# Swapping side chains on a gamma-glutamylcyclotransferase minibinder

The target is gamma-glutamylcyclotransferase from Gammaproteobacteria.

Target sequence: MNSLFVYGSLAPGQSNQHLLAELPGSWQPAHVQGRLEQLSRGAAKGYLAIELDDKADEVPGLLFCSKALAGFWPRLDAFEGVAYRRVLTSARLENGSQVEAYVYEINRR

Starting binder: GSDIRMFMFRLAGRWAAIYVTPDRVSFELFRRFSSARSRRIARRLARLAARMPTESINALLREVSR

The predicted pose of the binder on its target:
Amino acid sequence: MNSLFVYGSLAPGQSNQHLLAELPGSWQPAHVQGRLEQLSRGAAKGYLAIELDDKADEVPGLLFCSKALAGFWPRLDAFEGVAYRRVLTSARLENGSQVEAYVYEINRR
Amino acid sequence: GSDIRMFMFRLAGRWAAIYVTPDRVSFELFRRFSSARSRRIARRLARLAARMPTESINALLREVSR
């Protein structure tokens, strides 16, 4: 399964929505636990970044599900760059279900 | 494309989101942290945004952000 939790510029309605718009798939509201910040330095200045934390409050976003992601991950990894890292997380859907999804979280390295 | 759009903004020092579809507004997502007043403001913003182009929504939310 190829799922991505989106909370920033890739989301429909946001500045970089065009990257995922090329892919067939579905979007639905979802949440992950973490802390959201707006980056103040570097190439990603001004963009949102989540720091995942299963003891933190929930951050709203959208779950994007698409089989086309399987061939697209390298393109997304390159777009997000070194400010982010792609990790697996648990996302909560509106019906309360938890599903696995990738997310781009802040890269503190 | 997608029928749903999402907008993130700051309201009273907290992150908030609205979801917009062609036929309804989506409401509050930070319910546990948001006051009833903040949720009412977010719902009013979502209803306005449902009839607005993306650039106009972002400009409106920038005015509201704090």

Every structure and binding outcome here is a computer prediction, not a measurement.

## Phe19, Trp30, Val32

Problem: Do phenylalanine in place of the binder's Tyr19, tryptophan in place of Phe30 and valine in place of Arg32 damage binding?

Solution: They do; predicted binding suffers, so the starting binder remains the parent sequence. The mutant cannot be placed reliably. Phenylalanine lacks the hydroxyl that bonds Tyr19 to the target's Gly61 backbone, one possible cause.

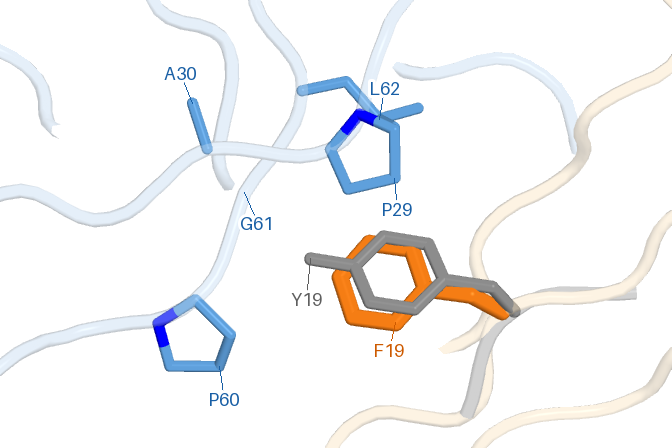
Phenylalanine (orange) in place of Tyr19 (gray), with target Pro29, Gly61 and Leu62 (blue). The close-ups each come from a single predicted structure, whose polar contacts are dashed; the text follows the consensus of the predictions, so the two can differ.

## His2, Leu8, Glu29

Problem: How do histidine in place of Ser2, leucine in place of Met8 and glutamate in place of Leu29 affect affinity?

Solution: Predicted affinity barely moves, and the parent sequence stays. Leu8 keeps methionine's contact with target Pro60 but loses Leu36 and Leu48, suggesting that this packing is dispensable.

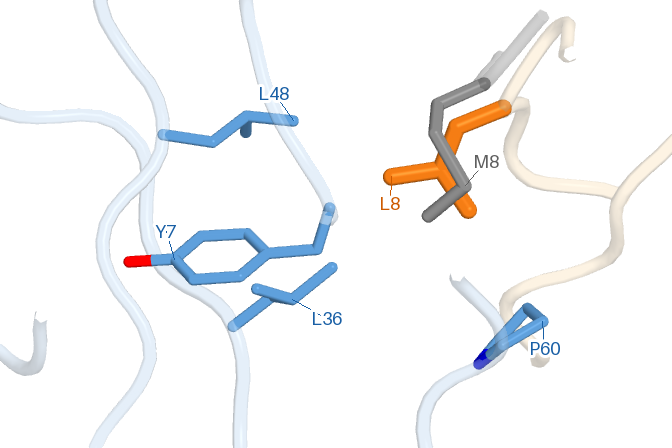
Leucine in place of Met8, with target Leu36, Leu48 and Pro60.

## Asn2, Pro8, Ser30

Problem: Do asparagine in place of Ser2, proline in place of Met8 and serine in place of Phe30 help or hurt?

Solution: They help predicted binding, and this becomes the parent sequence. Pro8, in the first strand, rests against target Gln14 and Leu48. Ser30 hydrogen-bonds to target Asp57, where phenylalanine had no lasting contact. Either could contribute.

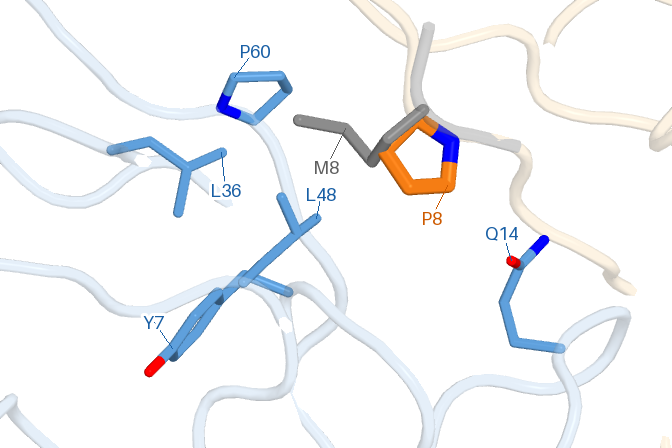
Proline in place of Met8, with target Gln14 and Leu48.

## Lys4, Tyr7

Problem: Do lysine in place of Ile4 and tyrosine in place of Phe7 reduce affinity?

Solution: Yes, predicted affinity falls sharply, and no reliable arrangement emerges. Ile4 lies on target Trp27, Pro29 and Leu62, a greasy patch that probably suits a charge poorly.

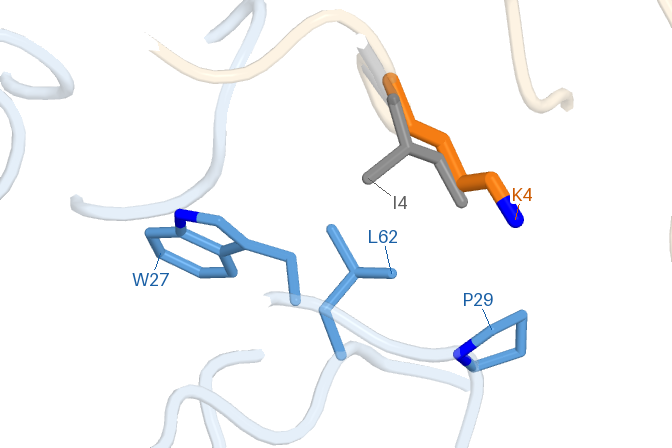
Lysine in place of Ile4, with target Trp27, Pro29 and Leu62.

## Trp4, Lys31, Ile32

Problem: Do tryptophan in place of Ile4, lysine in place of Arg31 and isoleucine in place of Arg32 gain affinity?

Solution: No, modelled affinity drops. Trp4 still covers the greasy patch. Lys31 forms a salt bridge with target Asp57, but binder positions 30 and 32 lose that aspartate, perhaps a poor trade.

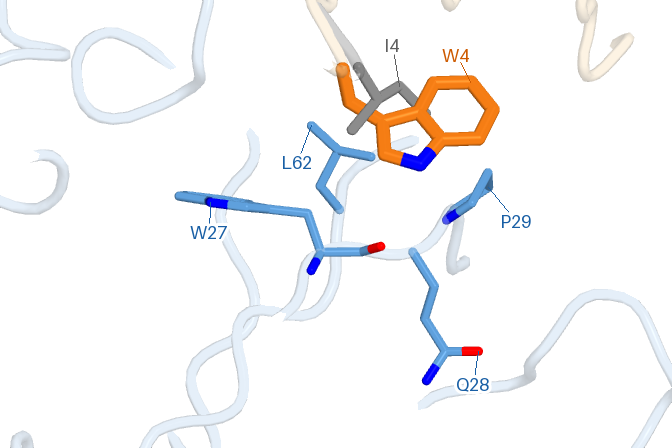
Tryptophan in place of Ile4, with target Trp27, Pro29 and Leu62.

## Asn30, Tyr54, Phe58

Problem: Do asparagine in place of Ser30, tyrosine in place of Thr54 and phenylalanine in place of Asn58 damage binding?

Solution: They do; predicted binding suffers badly, leaving the mutant's placement uncertain. Asn58, on the second helix, hydrogen-bonds to target Gly13 and Gln14, which phenylalanine's ring cannot do. That may explain part of the loss.

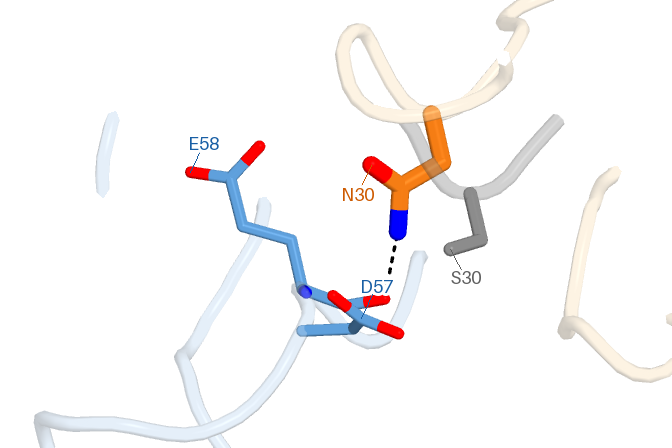
Asparagine in place of Ser30, with target Asp57 and Glu58.

## Phe16, Trp19, His31

Problem: How do phenylalanine in place of Ala16, tryptophan in place of Tyr19 and histidine in place of Arg31 affect affinity?

Solution: Computed affinity decreases. Trp19 touches more of the target, yet binder Trp15 loses its hydrogen bond to target Leu36, and binder Ser30 and Arg32 lose contacts with target Asp57. The added bulk may unsettle the fit.

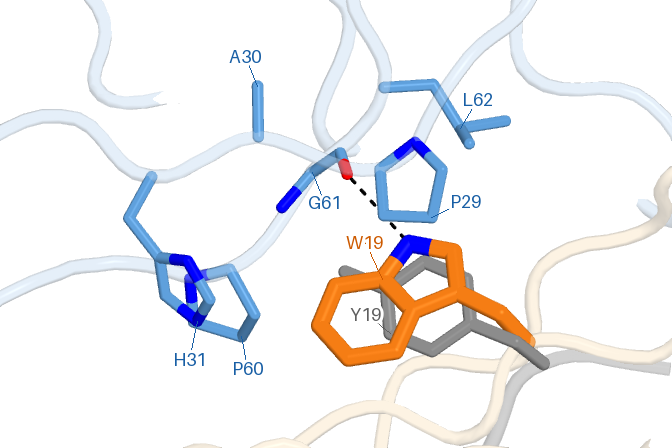
Tryptophan in place of Tyr19, with target His31, Pro60 and Gly61.

## Leu8, Arg28

Problem: Do leucine in place of Pro8 and arginine in place of Glu28 help or hurt?

Solution: They hurt predicted binding. Arg28 gains a salt bridge to target Glu94, but Leu8 gives up target Gln14 and binder Asn58 loses its hydrogen bonds, which may matter more.

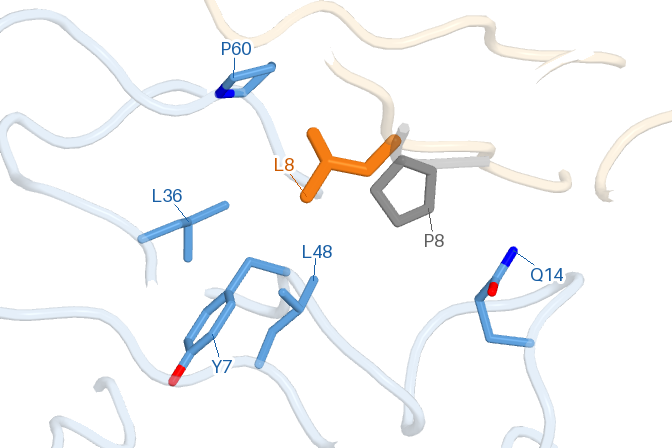
Leucine in place of Pro8, with target Gln14, Leu36 and Pro60.

## Pro4, Ser6, Lys32

Problem: Do proline in place of Ile4, serine in place of Met6 and lysine in place of Arg32 reduce affinity?

Solution: Yes, expected affinity plunges, with no trustworthy complex. Ile4 and Met6 both meet target Leu62, and smaller replacements probably strip away hydrophobic packing.

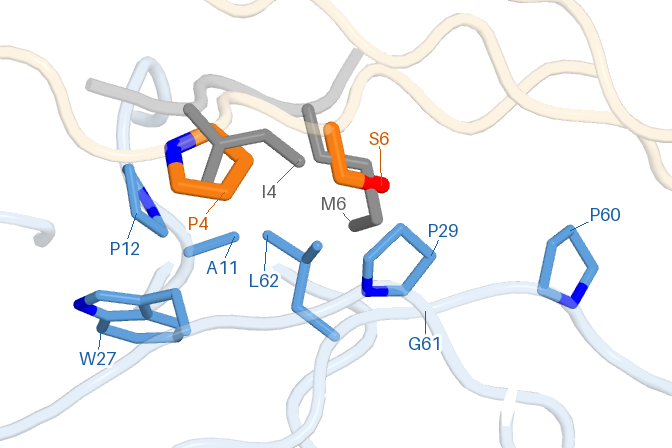
Serine in place of Met6 and proline in place of Ile4, with target Pro12, Trp27 and Leu62.

## Gly3, Arg28

Problem: Do glycine in place of Asp3 and arginine in place of Glu28 gain affinity?

Solution: Yes, predicted affinity improves, making this the parent sequence. On the third strand, Arg28 turns repulsion from target Glu94 into a salt bridge, this time with Pro8 retained. Gly3 makes no lasting contact but may help binder Asn2 form its new bond to the target's Trp27 backbone.

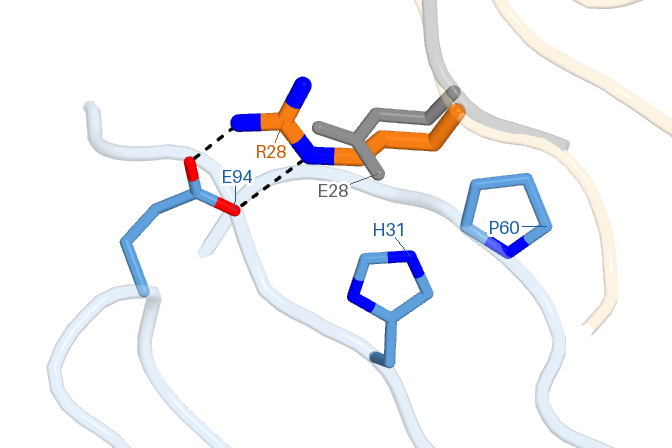
Arginine in place of Glu28, with target His31 and Glu94.

## Asp1, Leu15, Arg36

Problem: Do aspartate in place of Gly1, leucine in place of Trp15 and arginine in place of Ala36 damage binding?

Solution: They do; modelled binding suffers. Leu15 reaches target Val59 and Pro60 but loses Leu48 and the hydrogen bond to Leu36. The other swaps hardly meet the target, though they cannot be excluded as causes.

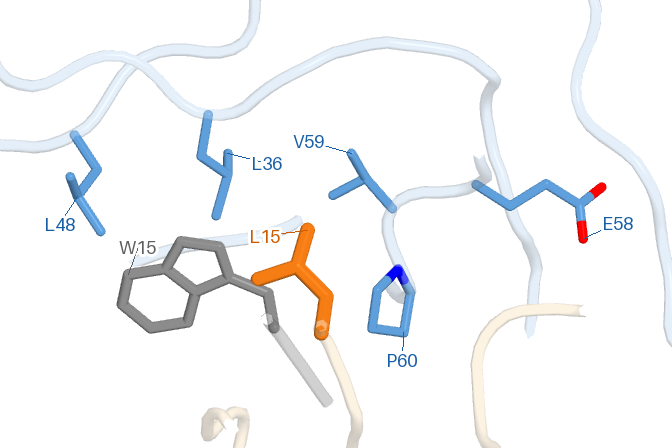
Leucine in place of Trp15, with target Leu36, Leu48 and Val59.

## Ile7, Lys28, Ala31

Problem: How do isoleucine in place of Phe7, lysine in place of Arg28 and alanine in place of Arg31 affect affinity?

Solution: Predicted affinity decreases steeply. Lys28 preserves the bridge to target Glu94, so likelier causes include losing Phe7's packing against target Gly13 and Arg31's salt bridge to target Glu58.

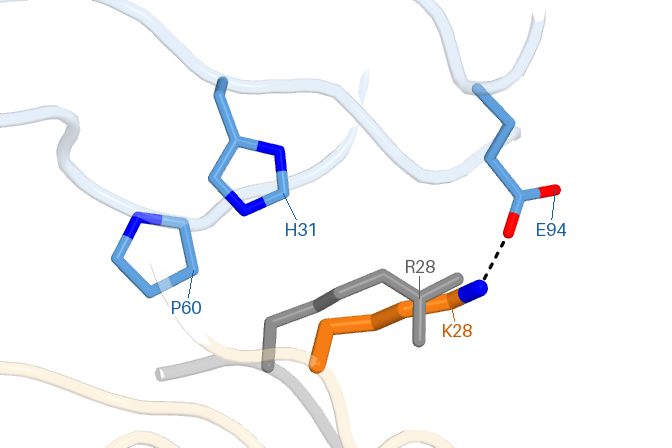
Lysine in place of Arg28, with target His31 and Glu94.

## Met8, Trp28, Gln58

Problem: Do methionine in place of Pro8, tryptophan in place of Arg28 and glutamine in place of Asn58 help or hurt?

Solution: They hurt computed binding. Trp28 hydrogen-bonds to target His31 but forfeits the salt bridge, while Met8 and Gln58 both let go of target Gln14. Any of these losses could matter.

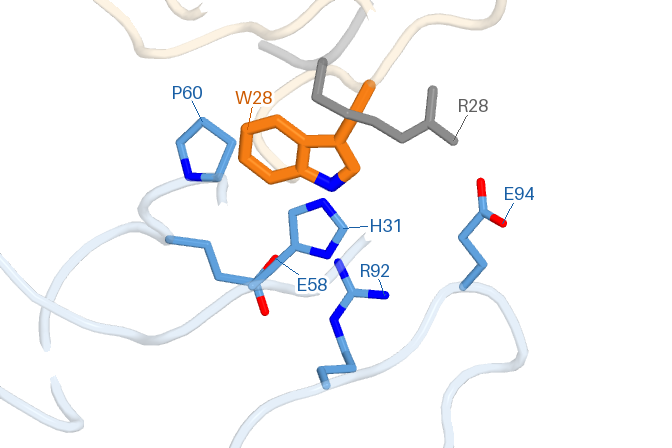
Tryptophan in place of Arg28, with target His31, Glu58 and Glu94.

## Met8, Gly24

Problem: Do methionine in place of Pro8 and glycine in place of Arg24 reduce affinity?

Solution: Yes, predicted affinity falls greatly. Met8 trades target Gln14 for Pro60, and binder position 24 has no steady contact either way. The contacts don't explain so large a drop; flexible glycine might weaken the third strand.

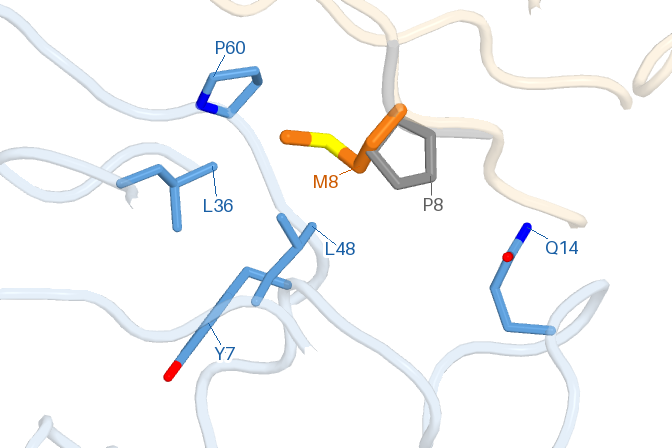
Methionine in place of Pro8, with target Gln14, Leu48 and Pro60.

## Tyr6, Lys32, Gln58

Problem: Do tyrosine in place of Met6, lysine in place of Arg32 and glutamine in place of Asn58 gain affinity?

Solution: No, expected affinity declines. Tyr6 adds hydrogen bonds to the target's backbone at Tyr7 and Pro60, but binder positions 8 and 58 lose target Gln14, possibly outweighing them.

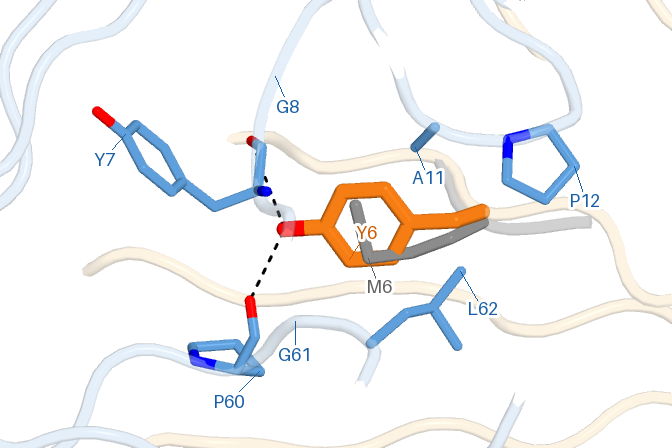
Tyrosine in place of Met6, with target Tyr7, Pro12 and Pro60.

## Arg8, Pro15, Ala30

Problem: Do arginine in place of Pro8, proline in place of Trp15 and alanine in place of Ser30 damage binding?

Solution: They do; predicted binding suffers severely. Pro15 leaves target Leu36 and may distort the binder's second strand. Ala30 lacks the hydroxyl for target Asp57, and binder Met6 loses its backbone bond to target Pro12.

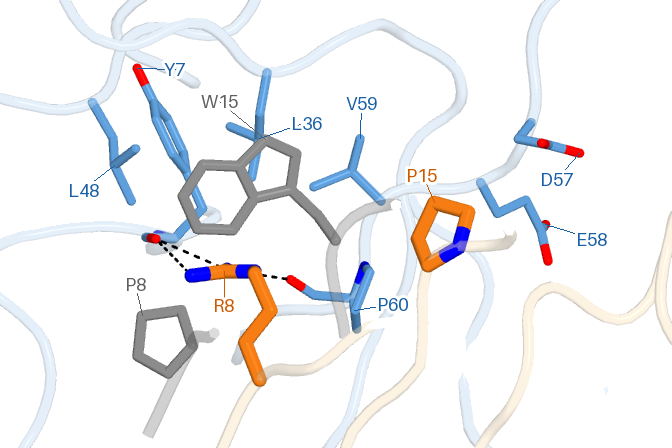
Arginine in place of Pro8 and proline in place of Trp15, with target Leu36, Asp57 and Pro60.

## Leu15, Asp54, Asp55

Problem: How do leucine in place of Trp15 and aspartate in place of both Thr54 and Glu55 affect affinity?

Solution: Computed affinity increases, giving a new parent sequence. Leu15 sits against target Leu36, Val59 and Pro60, as it did in an earlier, losing mutant. Asp54 only grazes target Gly13 and Gln17, and binder Asp55 has no lasting partner, so the contacts leave this gain unexplained.

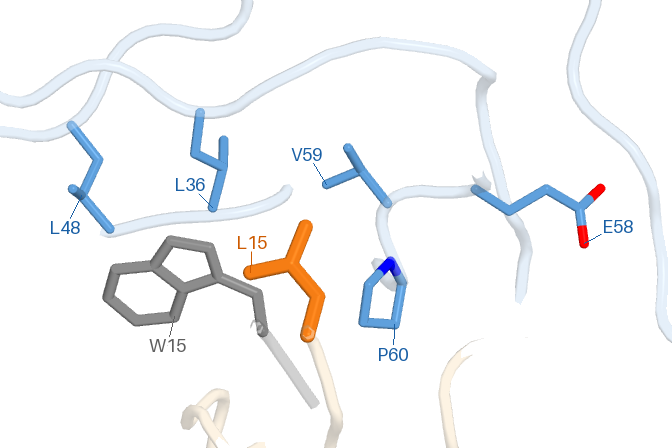
Leucine in place of Trp15, with target Leu36, Val59 and Pro60.

## Asp1, Arg50, Ser53

Problem: Do aspartate in place of Gly1, arginine in place of Ala50 and serine in place of Pro53 help or hurt?

Solution: They hurt predicted binding. Only Gly1's faint touch on target Gly25 disappears, so the interface offers no clear reason.

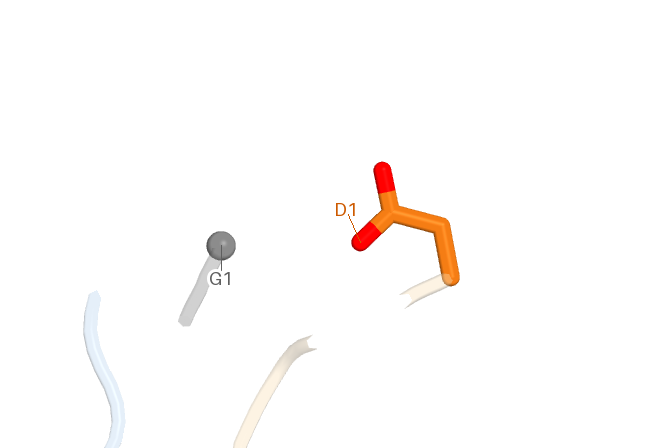
Aspartate in place of Gly1, with the old binder overlaid on the new pose.

## What this target wants

The best design, predicted to bind far better than the start, carries Asn2, Gly3, Pro8, Leu15, Arg28, Ser30, Asp54 and Asp55.

Final binder: GNGIRMFPFRLAGRLAAIYVTPDRVSFRLSRRFSSARSRRIARRLARLAARMPDDSINALLREVSR

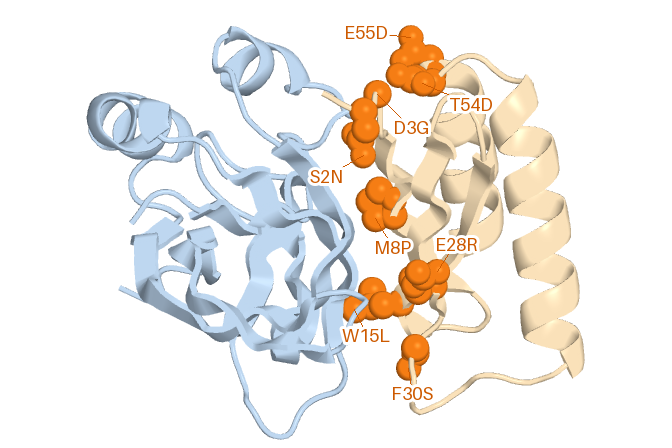
The final complex, target pale blue and binder pale orange, with changed side chains as orange spheres.

The predictions favor a hydrophobic center. Binder Ile4, Met6 and Tyr19 gather around target Leu62, while binder Leu15 and Ala17 cover target Pro60. The target's loop from Pro12 to Gln14 is held by Arg5, the Met6 backbone, aromatic Phe7, compact Pro8 and the short amide of Asn58.

They also favor polar partners for the target's acids: Arg28 for target Glu94, Arg31 for target Glu58, and Ser30 and Arg32 for target Asp57.

Because the swaps come in groups, individual lessons remain inferences. Still, the predictions argue against a charge at binder position 4, shrinking positions 4 and 6, replacing Pro8 or Asn58, and putting proline at 15 or glycine at 24. Extra contacts tend not to pay when they cost the grip on target Gln14 or Asp57.